A binder at this site on the DUF3313 domain-containing protein from Achromobacter faces a mixed surface: acidic and basic side chains lie close together on a set of strands, among small nonpolar residues and bordered by loops and a helix. The problem is to cover that surface without leaving buried charges or polar groups unpaired.

The target sequence is: MNVRLTLAACCTAAAALAGCTNLPHAENYSTELGESQAQLQPDPVWSGGRIWVRPAPPISSQYDKKILLEPITYIPGDRPDQLDMKNNPVLRERVLAYMNEAVRRELSKAGYQLVAAPAPRTMRVRAAITATFKNDRDPRAMEYIPIGFVLGQGAKAAGIRDDSARLLIEASVRDANTNELLVASLGAVTGGNLPPDKTPTPDDVRAALDDWAHQVTEQFNRIWLNAGP

The starting binder, a nanobody, is: QVQLQESGGGLVQPGGSLRLSCAASGSTPSIYEMGWYRQVPGKERELVATISSSGSTNFADSARGRFTISRGNAKNTVYLQMNNLKPEDTAVYYCWSLGKRPFSRDTWGQGTQVTVSS

Backbone model:
């Protein structure tokens, strides 16, 4: 096979892989973002997520390392919730409490000032768990999570097993005063391995939530890594 | 879909008071936060006051101490009590709401004119 045929095959395979990524597709989420929803791209920091960052003016030119971080919430979608967070307020409270603690801890350690009210040059951060599940063996999970088939395939390649706990997280960063959208992020957090028939608990996702909190902080750090030469 | 309807604007003398009301209809259980912004022609809209579904409030410095914000019994109505009004408070006042989802866009009312003039 000559080099020209090899290049054509690579281009065809690349096009097919673009449609088979283990990341959520932008068109399968709420249309509330408008044009920004269509521009969600693979996150260079978080392999399980998509991100849109306002292209201009640069966020670093208008904001300080000040964050108004709202409590992370659970917003039930239409799909079944395999961690039973919808109908189990004790489980919901414990997972959310840990997520809030982890993100606050990691951001503070990285030098971000967490404020209690809007202030000049401050970013307002909101995040929510919008779906929870133990694995992707349920065909209906593929209907509710468009990347379920791809995620299962990508999860095996990344060493993530079918029996892992998974959380879908939707997050936005906005100007704390005008509410202008600055960043939109969407992705899946996958927990560690679980015994096949075990119902997941908050402890089963703790390591994944710690990793997610670290990656959230790295996303923020990148805002300033590219601020000027 | 959330719809917002303002009322209560008008003409008032310096030092006077007005009470603005905003009624939300439609998908009101999805509302996380409501409030008021204002706009002077040729300028950007600016925050006046907000109130969350839990009752937490935030005020712009220009409003703090003079204005109060509250929600009605069903949390579908928000009120802005404006006291000791000054000419610089003259603006169109817009009701604003924000949904619970991080991706939710703001919803705005049509605005009500407040004019503070002797």
């Amino acid at each position: 096979m000559n080099v020209r045929l090899t290049l054509a095959a690579c281009c065809t395979a690349a096009a097919a892989l673009a449609g088979c990524t283990n990341l959520p597709h932008a068109e399968n989420y709420s249309t509330e973002l408008g044009e920004s929803q269509a521009q969600l791209q693979p996150d260079p920091v978080w392999s399980g997520g998509r991100i849109w960052v306002r292209p201009a003016p640069p966020i670093s030119s208008q904001y300080d390392k000040k964050i108004l971080l709202e409590p992370i919430t659970y917003i039930p979608g239409d799909r079944p919730d395999q961690l039973d967070m919808k109908n189990n307020p004790v489980l919901r409270e414990r997972v959310l409490a840990y997520m809030n603690e982890a993100v606050r801890r990691e951001l503070s350690k990285a030098g971000y000032q967490l404020v209690a009210a809007p202030a000049p040059r401050t970013m307002r951060v909101r995040a929510a768990i919008t779906a929870t599940f133990k694995n992707d063996r349920d065909p209906r999970a593929m209907e509710y999570i468009p990347i379920g088939f791809v995620l299962g395939q990508g999860a095996k390649a990344a060493g993530i097993r079918d029996d892992s706990a998974r959380l879908l997280i939707e997050a936005s960063v906005r100007d704390a005063n005008t509410n202008e959208l600055l960043v939109a992020s969407l992705g899946a957090v996958t927990g560690g391995n679980l015994p096949p028939d075990k119902t997941p608990t908050p402890d089963d996702v703790r390591a994944a939530l710690d990793d997610w909190a670290h990656q959230v902080t790295e996303q923020f750090n990148r805002i300033w890594l590219n601020a000027g030469p | 879909q959330v719809q917002l309807q303002e009322s209560g604007g008008g003409l008032v003398q310096p030092g006077g008071s007005l009470r603005l009301s905003c009624a939300a209809s439609g998908s009101t259980p999805s509302i996380y936060e409501m409030g008021w912004y204002r706009q002077v022609p040729g300028k950007e809209r600016e925050l006046v006051a907000t109130i969350s579904s839990s009752g937490s409030t935030n005020f712009a410095d220009s409003a703090r101490g003079r204005f109060t914000i509250s929600r009605g019994n069903a949390k579908n109505t928000v009120y802005l009590q404006m006291n000791n009004l000054k000419p610089e408070d003259t603006a169109v006042y817009y009701c604003w709401s924000l949904g619970k989802r991080p991706f939710s866009r703001d919803t705005w009312g049509q605005g009500t004119q407040v004019t503070v003039s002797s």

Residues are numbered sequentially along each chain, with no antibody numbering scheme. Nothing here is measured in a laboratory; every structure and every effect is a computed prediction. Each variant is built on and compared with the current lead, initially the starting nanobody.

What happens when the binder's CDR3 loop receives P102H and R105K together? Predicted affinity falls sharply, and both are discarded. In the lead, P102 nestles against target R126, A127, A128, E170 and A171, with a backbone hydrogen bond to S172, while binder R105 bonds to the backbone of target E32. The variant cannot be placed reliably. Histidine may fit poorly in proline's space, but the paired change leaves the cause open.

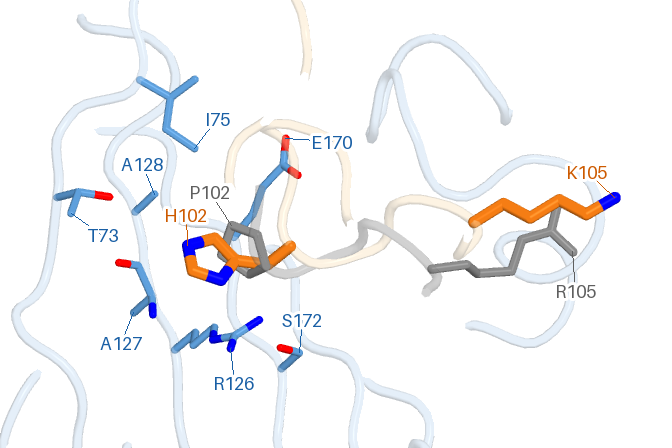
P102H and R105K are shown near target R126, A128, E170 and S172, with old side chains gray, new ones orange and target residues blue. These views use one predicted model apiece and draw its polar contacts as dashes; some don't hold up in repeat predictions, and the text doesn't count them.

How does N58R in CDR2 fare? Predicted affinity holds about level, so the lead stands. Asparagine rests against target P118. Arginine keeps that contact and adds a salt bridge to target E70, but also approaches the positive target R124. Attraction and repulsion may roughly cancel.

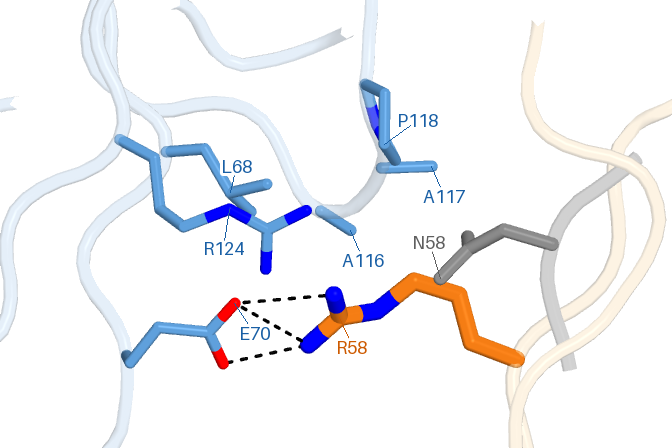
N58R is shown with target E70, P118 and R124.

What does R105P do in CDR3? It leaves predicted affinity essentially unchanged and is not kept. Proline gives up arginine's hydrogen bond and packing with target E32, and only grazes E32 and R174. This suggests that the arginine's contacts contribute little.

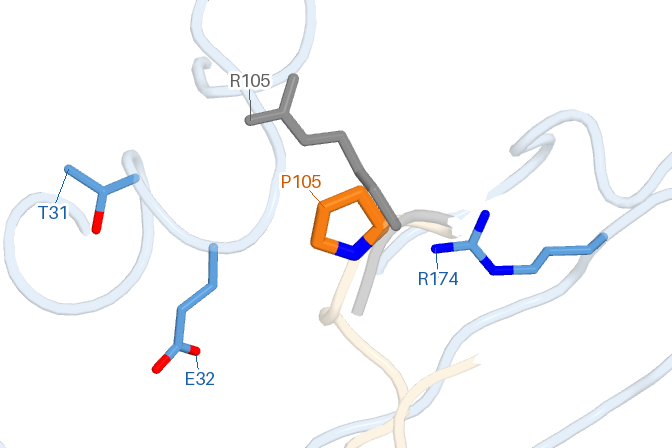
R105P is shown with target T31, E32 and R174.

What follows from pairing G99H with F103L in CDR3? Predicted affinity rises, and this variant becomes the current lead. H99 retains glycine's backbone hydrogen bond to target R126. Like phenylalanine, L103 touches target L33, E170 and A184 and bonds to E170 through its backbone, but it exchanges contacts with S185 and L186 for A171 and S172.

Elsewhere, binder Y32 gains packing against target R126, binder E33 moves away from the like charge of target E70, and binder Y37 and S104 lose hydrogen bonds. Leucine may sit more snugly, or replacing glycine may steady the loop; neither substitution can be credited alone.

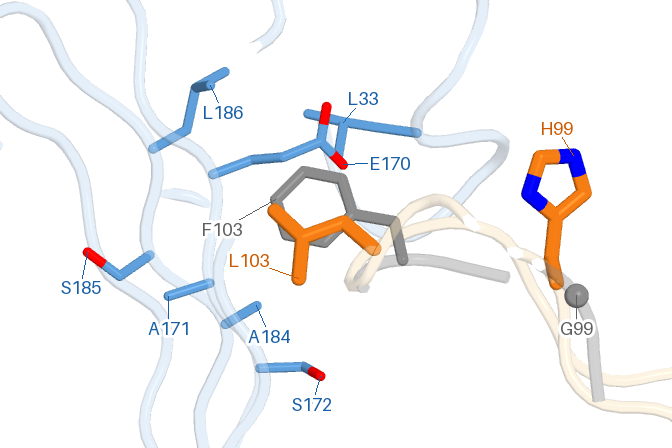
F103L and G99H are shown with target L33, E170, S172 and A184.

How does the lead respond to L98W and L103M, both in CDR3? There is a large fall in predicted affinity, and the pair is dropped. In the lead, L98 lies against target R126 and L103 sits between target L33 and the strands. No dependable structure emerges for the variant. Tryptophan's bulk or methionine's longer, more flexible chain could be responsible.

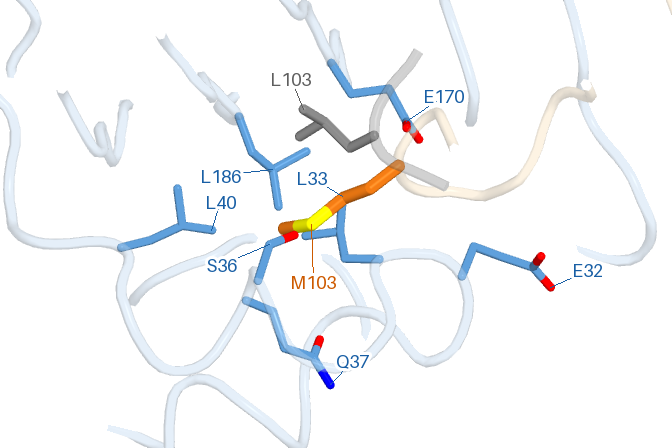
L103M is overlaid on the earlier design's pose near target L33, E170 and L186.

What about P102I combined with R105S in the same loop? Predicted affinity falls steeply, leaving the lead in place. P102 fits closely against the target strands, whereas R105 now only brushes target E35. The new contacts cannot be modelled with confidence. Since position 105 has already tolerated proline, losing the ring at 102 is the likelier cause.

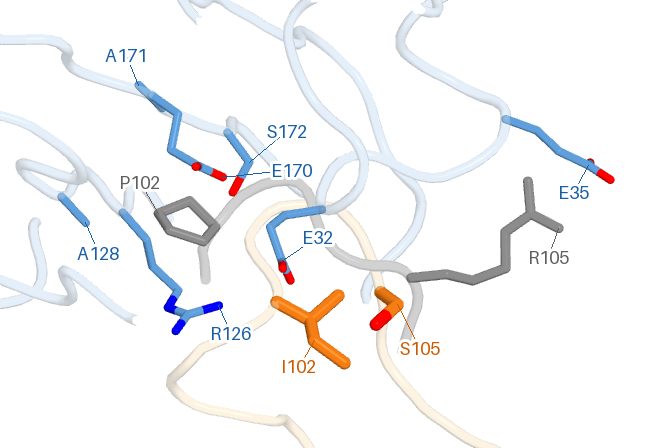
P102I and R105S are overlaid on the earlier pose near target E35, R126, E170 and S172.

Does D106E, which lengthens a CDR3 acid by one carbon, make a difference? Predicted affinity falls far below the lead's, so aspartate stays. D106 hydrogen bonds to target N179, while the glutamate variant has no trustworthy placement. With charge unchanged, the extra reach or an altered loop shape is a plausible explanation.

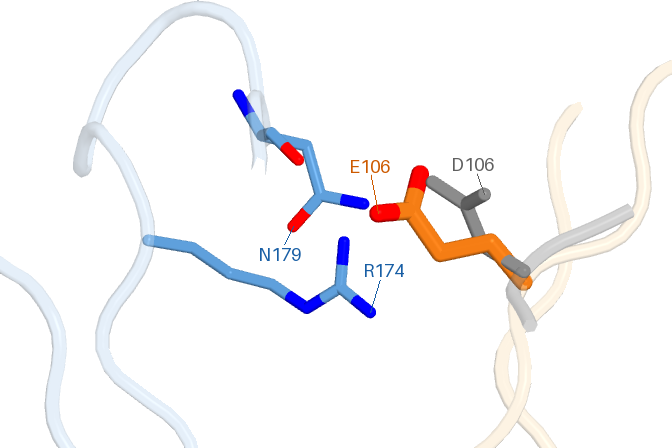
D106E is overlaid on the earlier pose beside target R174 and N179.

What is the effect of L103I, an exchange of isomers in CDR3? A large fall in predicted affinity rules it out. Leucine contacts target L33, E170, A171, S172 and A184; isoleucine's contacts are uncertain. Isoleucine branches next to the backbone, unlike leucine or phenylalanine, which may crowd the strands or distort the loop.

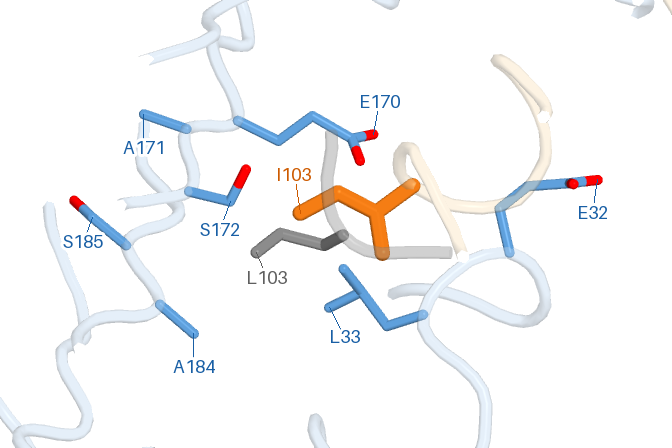
L103I is overlaid on the earlier pose among target L33, E170, S172 and A184.

What comes of placing a charge in CDR3 with L98E? Predicted affinity rises, and E98 joins H99 and L103 in the current lead. Leucine simply leans against target R126. Glutamate preserves that packing and forms salt bridges with target R124 and R126, so charge pairing probably explains the gain. Framework residues E44 and L47 also pick up contacts with target T178 and P118, respectively, although binder E33 again lies near target E70.

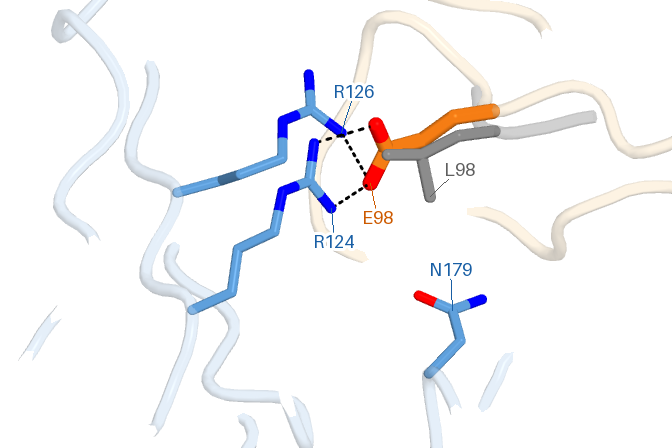
L98E is shown with target R124, R126 and N179.

How does N58R in CDR2 behave on this lead? Predicted affinity hardly moves, and asparagine remains. In place of asparagine's contact with target P118, arginine forms a salt bridge to target E70 while sitting near R124. As before, the neighboring positive charge may offset the benefit.

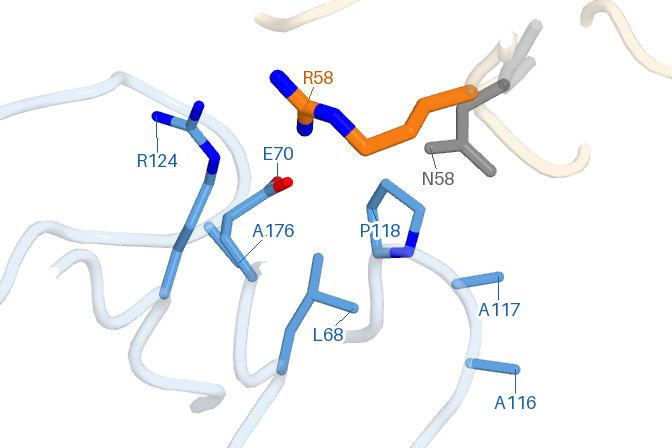
N58R is shown with target E70, P118, R124 and A176.

What happens when S104G removes a small CDR3 side chain? Predicted affinity falls heavily, so serine is retained. In the lead, S104 only skims target T31, E32 and R174, and the variant yields no reliable complex. The contacts do not explain this loss, though glycine might make the loop too flexible.

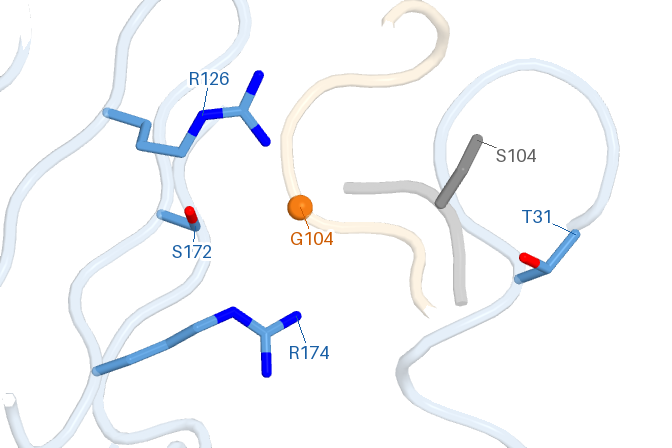
S104G is overlaid on the earlier pose near target T31, S172 and R174.

How do H99Y and L103I perform together in CDR3? The pair brings a steep fall in predicted affinity and is set aside. H99 bonds through its backbone to target R126. L103 now touches target S30, E170, S172 and A184, and its backbone bonds to S30 and T31. The variant's arrangement is unresolved. L103I alone is damaging on the previous lead and could account for this result, leaving tyrosine's effect unknown.

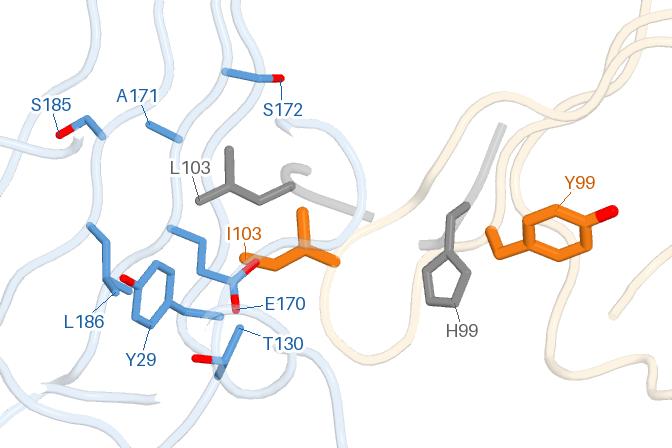
L103I and H99Y are overlaid on the earlier pose near target Y29, E170 and S172.

What does R105P do to the present CDR3? Predicted affinity stays about the same, and the lead keeps arginine. Here R105 lies against target T31 and makes a backbone hydrogen bond to it, whereas proline has only a glancing contact with target G34. Again, the contacts at this position appear dispensable.

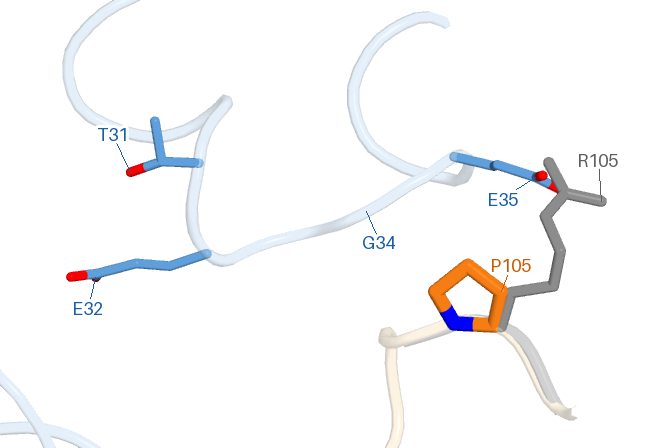
R105P is shown with target T31, E32, G34 and E35.

What results from E33D in CDR1 together with D106N in CDR3? There is no clear shift in predicted affinity, and neither is adopted. The shorter acid at 33 switches its salt bridge from target R124 to R126 and remains near E70. N106 loses aspartate's salt bridge to target R174 and hydrogen bond to N179. Meanwhile, binder E98 gains a salt bridge to target R174, and binder Y32 and K100 lose hydrogen bonds. The rearranged charge pairs may compensate for these losses.

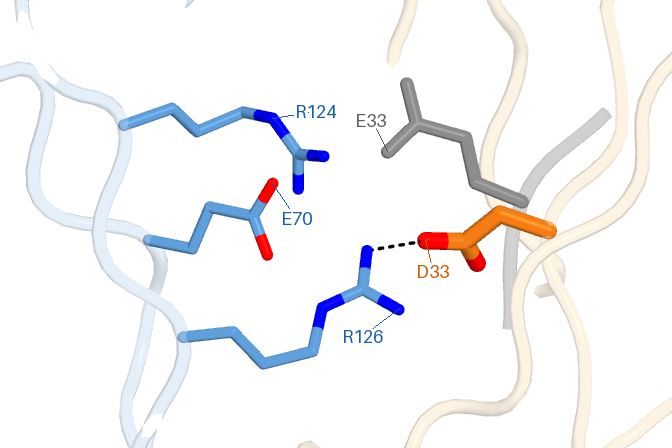
E33D is shown with target E70, R124 and R126.

How does P102N in CDR3 fare on its own? Predicted affinity falls sharply, and proline stays. P102 still lies against target R126, A127, A128, E170 and A171 and bonds to S172 through its backbone, while no credible placement is found with asparagine. Together with the histidine and isoleucine variants, this suggests that proline supplies both a compact fit and a needed backbone shape.

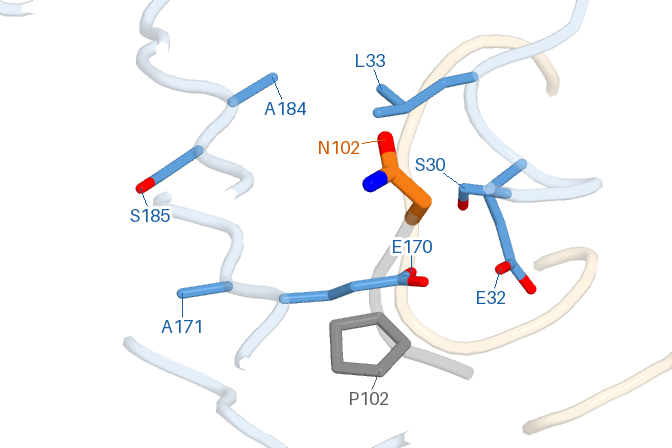
P102N is overlaid on the earlier pose near target E170, A171 and A184.

The best design overall carries L98E, G99H and F103L. Its interface is modelled with confidence, and its predicted affinity is far above that of the starting nanobody.

Its sequence is: QVQLQESGGGLVQPGGSLRLSCAASGSTPSIYEMGWYRQVPGKERELVATISSSGSTNFADSARGRFTISRGNAKNTVYLQMNNLKPEDTAVYYCWSEHKRPLSRDTWGQGTQVTVSS

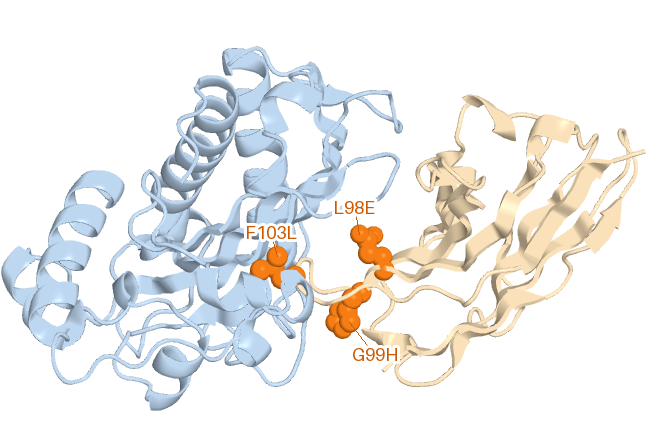
The whole final complex is shown with the target pale blue, the binder pale orange and side chains that differ from the start as orange spheres.

Against this target, the predictions favor a binder whose CDR3 combines matched charges with a close fit to the strands. They favor glutamate at 98 facing target R124 and R126, proline at 102, and serine over glycine at 104. Leucine at 103 and histidine at 99 are favored as a pair. Around this core, binder R101 pairs with target E170, binder Y32 and E33 engage target E70 and R124, and framework residues rest on the target loop from N177 to N179. Position 106 appears to suit a short polar side chain: aspartate, or asparagine when accompanied by E33D.

Arginine at binder position 58 and proline at 105 bring no predicted gain. The predictions argue against replacing P102, and against isoleucine at 103, glycine at 104 and glutamate at 106. They also disfavor tryptophan at 98 combined with methionine at 103. In this loop, even a substitution that preserves charge or size can cost a great deal of predicted affinity.